The surface that this nanobody covers on its target, a DUF3577 domain-containing protein from Gammaproteobacteria, is formed by one face of a helix, a neighbouring stretch of strand and a loop arginine. Every structure and binding outcome described here is computed rather than measured.

Target sequence: MTSNEAKYFDLMTTGIGYLSRVREITPTDGNPFLGITIAALRGSTDDAQYTHFDCVVSGQQAKDIVRQLQSAITEDRKVLVSFVLSDLIGQSFVFQHGDKAGEPGINLKARLLKIHWAKVDGESVFSRQAA

Starting nanobody: QVQLVESGGGLVQAGDSLRLACAASGITVDRLLVGWFRQAPGKEREYIARIVLFSKITYYADSVKGRYTISRDNAKNTAYLQMNSLKPEDTANYYCAATRLLLLDTSESLYKYWGQGTQVTVSS

Folding the sequences together gives this model.
Amino acid sequence: MTSNEAKYFDLMTTGIGYLSRVREITPTDGNPFLGITIAALRGSTDDAQYTHFDCVVSGQQAKDIVRQLQSAITEDRKVLVSFVLSDLIGQSFVFQHGDKAGEPGINLKARLLKIHWAKVDGESVFSRQAA
Amino acid sequence: QVQLVESGGGLVQAGDSLRLACAASGITVDRLLVGWFRQAPGKEREYIARIVLFSKITYYADSVKGRYTISRDNAKNTAYLQMNSLKPEDTANYYCAATRLLLLDTSESLYKYWGQGTQVTVSS
Repeated sequence: MTSNEAKYFDLMTTGIGYLSRVREITPTDGNPFLGITIAALRGSTDDAQYTHFDCVVSGQQAKDIVRQLQSAITEDRKVLVSFVLSDLIGQSFVFQHGDKAGEPGINLKARLLKIHWAKVDGESVFSRQAA
Repeated sequence: QVQLVESGGGLVQAGDSLRLACAASGITVDRLLVGWFRQAPGKEREYIARIVLFSKITYYADSVKGRYTISRDNAKNTAYLQMNSLKPEDTANYYCAATRLLLLDTSESLYKYWGQGTQVTVSS
């Protein structure tokens, strides 16, 4: 944070995950913003599982990095990032189709605040501590 | 290992167009962020444009926006700088440069690979 003082609570979630479903959203009476899905890795490296977060890209550095990665994401390359999310909330829904139709689900929503590093197809393309 | 070779420079008249090429070897050009810089006699080297790795996302300096276009041709392993509506003040030695990283600013120190330059001279 490069501004005056922090005015927000520190509800933070950190980890690594794959980026997908990047989309630019233009609300009728607001500024455009970027949405993105993060498939965050959890569990052990031998038995990795995923938790999905539906995110608004809010940090300026995170916006810049995501914009540069948009083509890689839409071309289904493996884009892996180290992330910091803020303001995690849960939203329930009901599955409409498939084997789970009628069952409840949980959509996890958050704000993508920072990216510490990024890899595309296993190759490092960004690190905050390296030029 | 990675090498960049510029070509396409020369002498042209004001109002003309010219296309510079930056041929890459040792790596596929899609894996490079490619930028162009220029240096007029007695001046500091100036950032002009870049095209981001793994994408068609492009950025331009204000001095050339609307007149220059950067692109990439993966089949020829080459990046291009199309320069239109050239002016005498565009006279400079033009360099292509590249890095394997995303960039957050335009500093030339962030580019790891450099060509030797190609001269563009625009007569009035």

Numbering is sequential along each chain and follows no antibody scheme. The target's helix contributes residues from Gln61 to Ala72, its loop Arg77, and its strands Val120 and Glu123 to Phe126. Each step changes the nanobody, starting from the baseline, the best design so far.

The first step puts leucine in place of Phe54, which rests against the target's Arg77 and Val120, and tyrosine in place of Leu102. That CDR3 leucine sits among the target's Ile65, Gln68, Leu69 and Val125 and shares a backbone hydrogen bond with Val125. If we introduce both, we see much looser predicted binding. The variant has no reliable placement on the target, and neither change can be blamed alone.

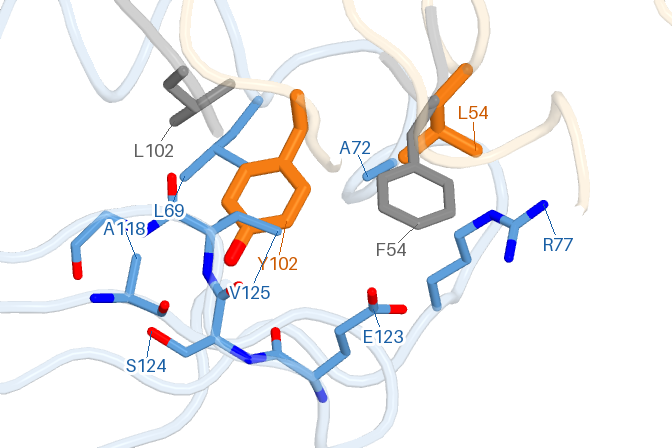
Tyrosine in place of Leu102 and leucine in place of Phe54, overlaid on the baseline pose, with old side chains gray, new ones orange and target residues, including Leu69, Arg77 and Val125, blue. The close-ups each come from a single predicted structure, whose polar contacts are dashed; some don't hold up in repeat predictions, and the text doesn't count them.

Next come isoleucine in place of Lys56, a CDR2 residue that grazes the target's Ser71, and phenylalanine in place of Leu102, between helix and strand. Predicted binding, given these changes, drops sharply. No dependable complex emerges; an aromatic ring may be too bulky at 102, although this step does not isolate it.

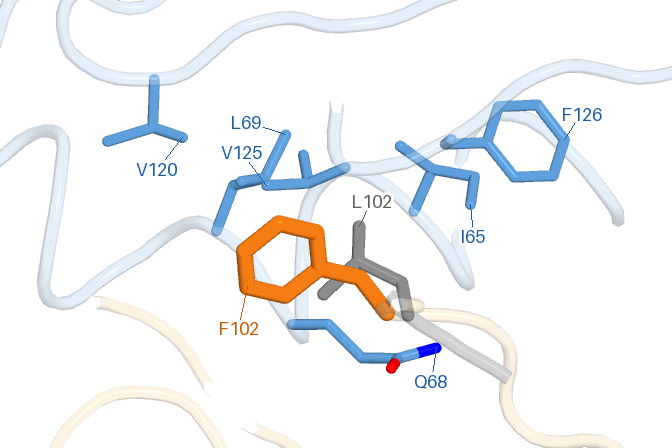
Phenylalanine in place of Leu102, overlaid on the baseline pose among the target's Ile65, Gln68, Leu69 and Val125.

Within CDR3, leucine in place of Arg100 is paired with valine in place of Leu104. The arginine brushes the target's Glu123 to Val125, while Leu104 lies against the target's Asp64, Ile65 and Phe126. Set against the baseline, the variant is predicted to bind far more weakly. Its position is uncertain, so lost charge and shorter reach both remain possible causes.

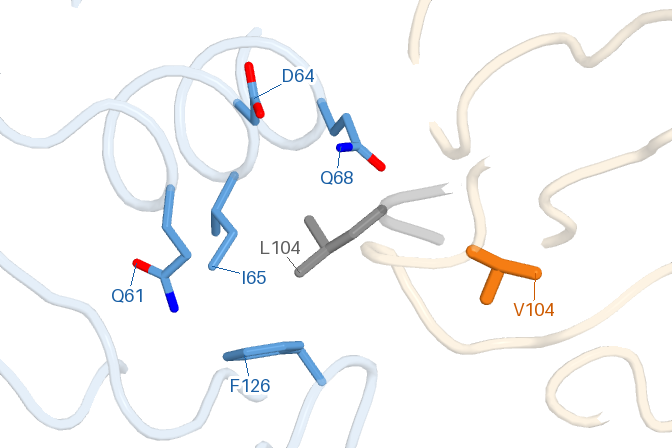
Valine in place of Leu104, beside the target's Asp64, Ile65 and Phe126.

Consider threonine in place of Tyr59, which lightly touches the target's Asp64 and Gln68, with alanine in place of Leu103, whose backbone hydrogen-bonds to that glutamine. The pair hurts predicted binding. Smaller side chains may support the loops less well, but the modelled complex is too uncertain to tell.

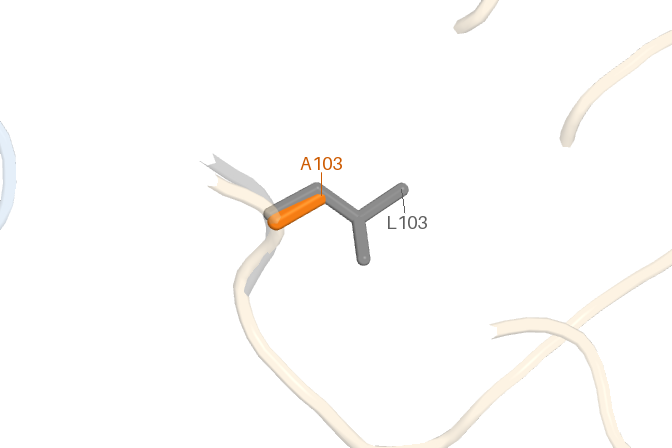
Alanine in place of Leu103, with no target residue near enough to draw.

In CDR2, Ser55 skims the target's Gln68 and Ser71. If we introduce leucine in its place, computed binding becomes much looser. The nanobody no longer docks convincingly, perhaps because there is little room for a larger residue so near the helix.

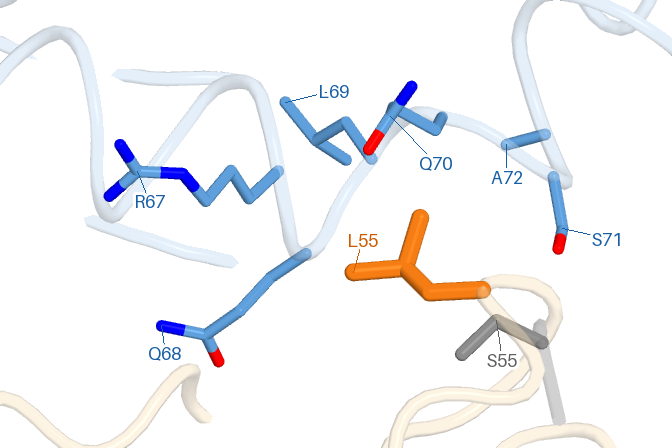
Leucine in place of Ser55, overlaid on the baseline pose beside the target's Gln68, Ser71 and Ala72.

The next change is threonine in place of Leu33, a CDR1 residue without lasting target contact. Predicted binding rises, and this variant becomes the baseline. Thr33 makes no steady contact either, but the nanobody's Ser55, Tyr59 and Leu102 now settle against the target's Ser71, Gln68 and Phe126, respectively. The benefit is probably indirect, through how the loops sit.

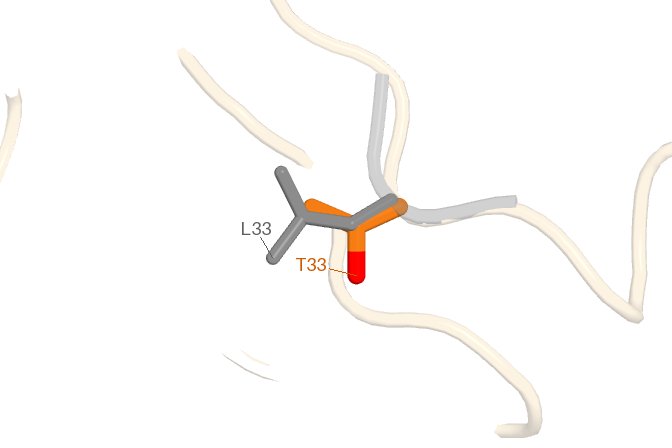
Threonine in place of Leu33, with no target residue within drawing distance.

Isoleucine in place of Phe54 exchanges a ring that now touches the target's Arg77, Val120 and Val125. Compared with the baseline, the variant is expected to bind far more weakly. No trustworthy pose remains. Hydrophobicity alone seems insufficient, and a flat ring may suit the arginine better than a branched chain does.

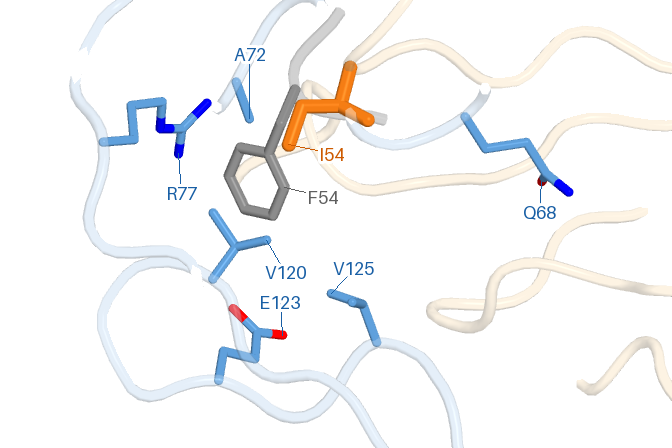
Isoleucine in place of Phe54, near the target's Arg77, Val120 and Val125.

We turn to phenylalanine in place of Val52, which leans on the target's Gln68, and arginine in place of Leu104, currently against the target's Phe126. Together they badly hurt modelled binding. With no settled arrangement to inspect, added bulk at 52 cannot be separated from added charge at 104.

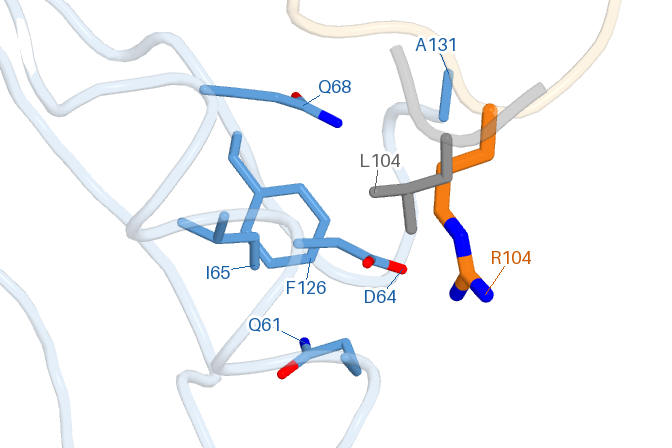
Arginine in place of Leu104, near the target's Gln61, Asp64 and Phe126.

The nanobody's Leu53, in CDR2, rests on the target's Val125. With lysine in its place, we see much looser predicted binding. The complex loses its defined pose, plausibly because a charged group is costly to bury against valine.

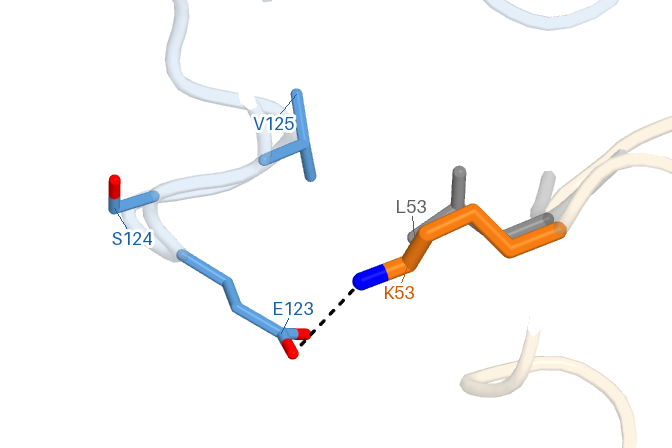
Lysine in place of Leu53, beside the target's Glu123, Ser124 and Val125.

Another step puts isoleucine in place of both Val29, a CDR1 residue with no stable target contact, and Leu102, which touches the target's Ile65, Gln68, Leu69, Val125 and Phe126. Computed binding rises, and both changes are carried forward. Ile102 keeps the backbone bond to Val125 and packs against the same residues except that valine, while the nanobody's Ser55 stops packing against the target's Ser71. These contacts do not explain the gain, which could come from either change.

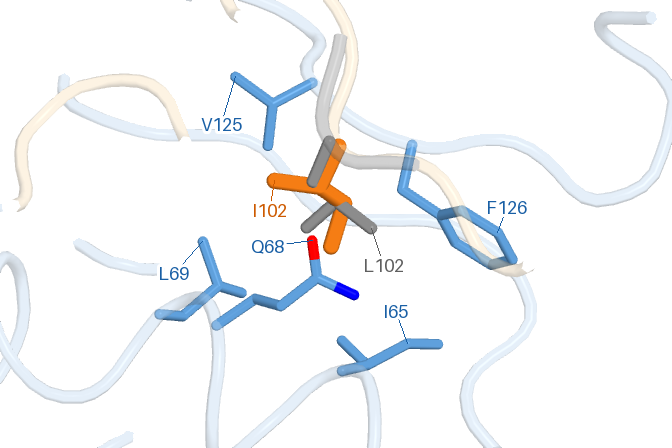
Isoleucine in place of Leu102, among the target's Ile65, Gln68, Leu69, Val125 and Phe126.

Glutamate in place of Phe54, which covers the target's Arg77 and Val120, comes with tyrosine in place of Arg100, now salt-bridged to the target's Glu123. Relative to the baseline, the variant is predicted to bind much more weakly. Glu54 forms a salt bridge with Arg77, and the nanobody's Tyr59 gains a hydrogen bond to the target's Asp64, but Tyr100 only grazes the target's Val125. The new polar contacts apparently cannot repay the loss of the ring, the arginine or both.

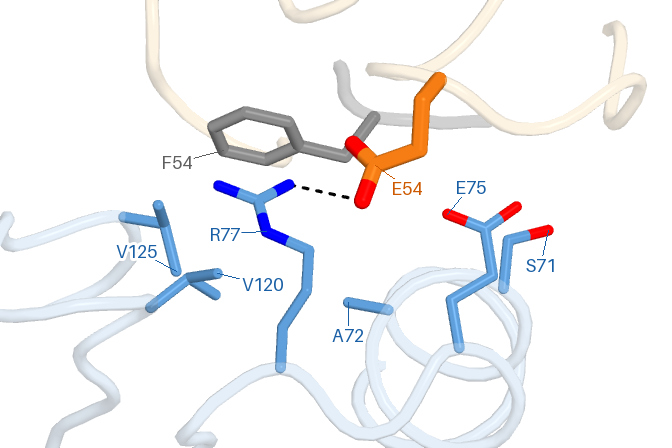
Glutamate in place of Phe54, near the target's Glu75, Arg77 and Val120.

Now take glutamate in place of Arg31, a CDR1 residue salt-bridged to the target's Glu123, and phenylalanine in place of Tyr59, which lies on the target's Gln68. They leave predicted binding about the same, and the baseline stands. Phe59 preserves the packing, whereas Glu123 loses its salt bridges to both positions 31 and 100. Those bridges may contribute little, unless the phenylalanine offsets their loss.

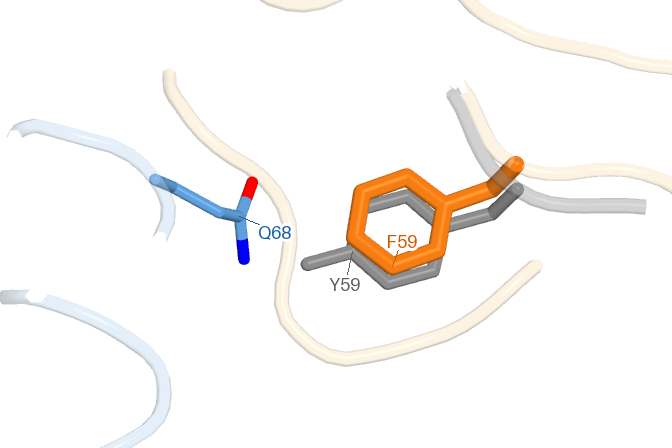
Phenylalanine in place of Tyr59, beside the target's Gln68.

The target's Gln68 meets both the ring of the nanobody's Tyr59 and the backbone of its Leu103. If we put leucine in place of Tyr59 and phenylalanine in place of Leu103, modelled binding is much looser. Phe103 keeps the backbone bond and CDR2 gains contacts with the target's Ser71 and Val125, but Leu59 loses its hold on the target. The missing ring at 59 is a plausible cause, though bulk at 103 may also matter.

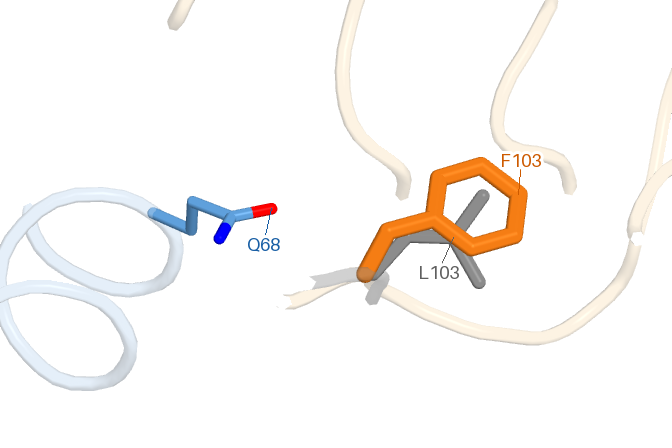
Phenylalanine in place of Leu103, beside the target's Gln68.

Tyrosine in place of Phe54, over the target's Arg77 and Val120, is combined with aspartate in place of Thr106, a CDR3 residue lacking persistent target contact. Expected binding rises, and both changes join the baseline. Tyr54 retains the same partners, and Asp106 acquires no steady one. A hydroxyl-bearing ring may suit the polar surroundings of the arginine, but the contacts do not reveal which change helps.

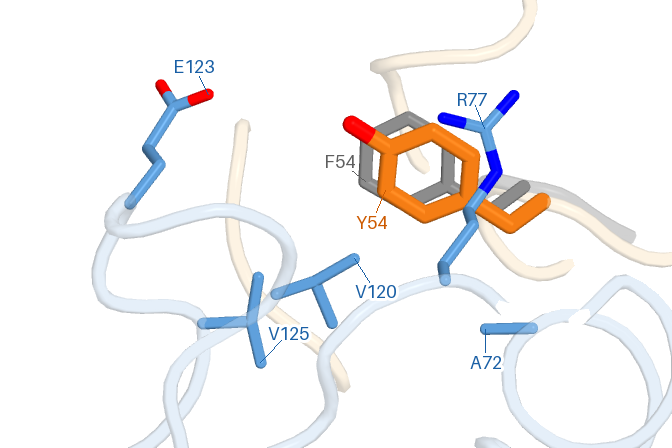
Tyrosine in place of Phe54, near the target's Ala72, Arg77 and Val120.

Aspartate in place of Arg31, a partner of the target's Glu123, accompanies threonine in place of Ile102, which nestles among the target's Ile65, Gln68, Leu69 and Phe126. Against the baseline, the variant is computed to bind far more weakly. It cannot be placed with confidence; repulsion from Glu123 and polarity in a hydrophobic site could each contribute.

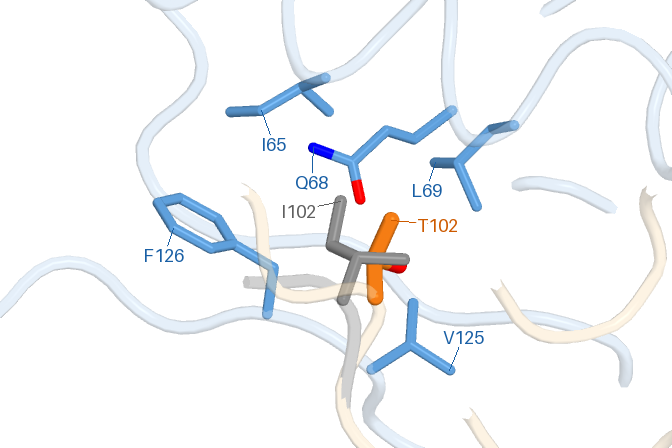
Threonine in place of Ile102, overlaid on the baseline pose among the target's Ile65, Leu69 and Phe126.

Consider then threonine in place of Ile102 alone, starting from the same contacts. It severely hurts predicted binding. Thr102 keeps the backbone bond to the target's Val125 and adds another hydrogen bond to that backbone, but gives up the target's Ile65 and Phe126. Although the nanobody's Leu104 picks up Ile65, the lost hydrophobic filling probably outweighs these gains. This change could by itself account for the preceding result.

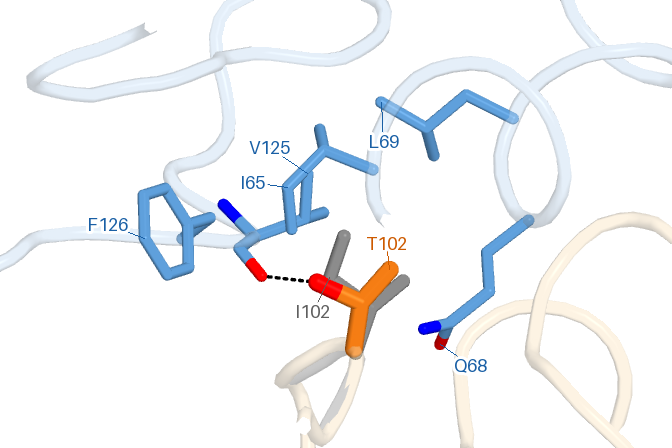
Threonine in place of Ile102, among the target's Ile65, Gln68, Leu69, Val125 and Phe126.

In the baseline, Leu104 lies against the target's Gln61, Asp64 and Phe126. If we introduce only arginine in its place, we see looser predicted binding. Arg104 still touches Gln61 and Phe126 and forms a salt bridge with Asp64, which may not repay the cost of drawing both charges out of water.

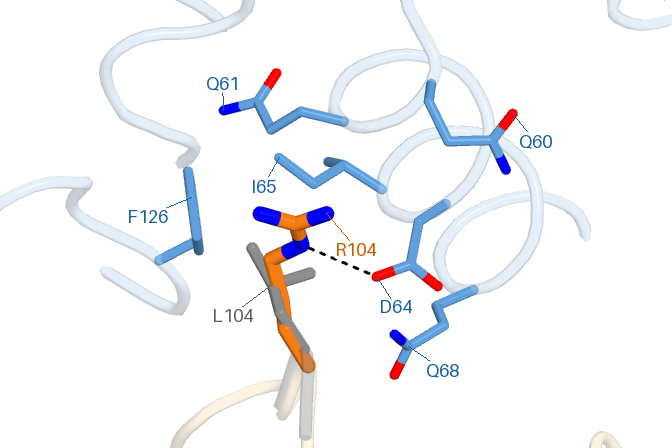
Arginine in place of Leu104, near the target's Gln61, Asp64, Ile65 and Phe126.

The best design overall carries isoleucine in place of Val29 and of Leu102, threonine in place of Leu33, tyrosine in place of Phe54 and aspartate in place of Thr106. It is predicted to bind far better than the starting nanobody, through a confidently modelled interface.

Final nanobody: QVQLVESGGGLVQAGDSLRLACAASGITIDRLTVGWFRQAPGKEREYIARIVLYSKITYYADSVKGRYTISRDNAKNTAYLQMNSLKPEDTANYYCAATRLILLDDSESLYKYWGQGTQVTVSS

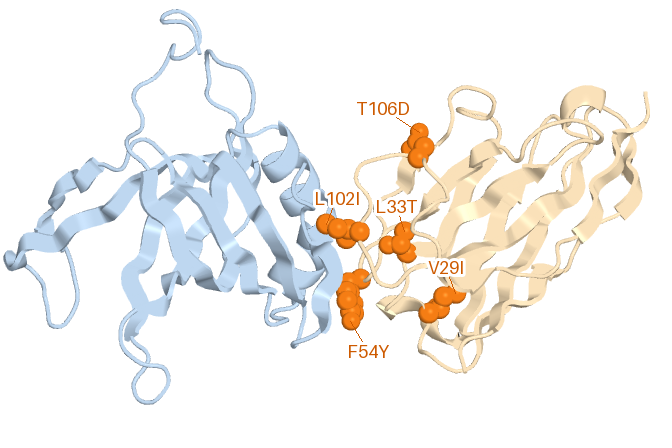
The whole final complex, with the target pale blue, the nanobody pale orange and side chains that differ from the start as orange spheres.

Against this target, the predictions favor an aliphatic CDR3 core. Ile102 fills the space among the target's Ile65, Gln68, Leu69 and Phe126, flanked by Leu101 and Leu104, while the backbone at 102 and 103 hydrogen-bonds to the target's Val125 and Gln68. In CDR2 they favor tyrosine or phenylalanine at 54 against the target's Arg77 and Val120, leucine at 53, a small residue at 55 and probably an aromatic ring at 59. Threonine at 33 appears to help from outside the interface. Salt bridges link the nanobody's Asp30 to the target's Arg77, and its Arg31 and Arg100 to the target's Glu123, though the latter pair may be dispensable. The predictions disfavor lysine at 53, a nonaromatic residue at 54, leucine at 55, threonine and perhaps aromatic rings at 102, and arginine at 104. Where a well-fitted hydrophobic side chain is traded for a new salt bridge or hydrogen bond, predicted binding falls.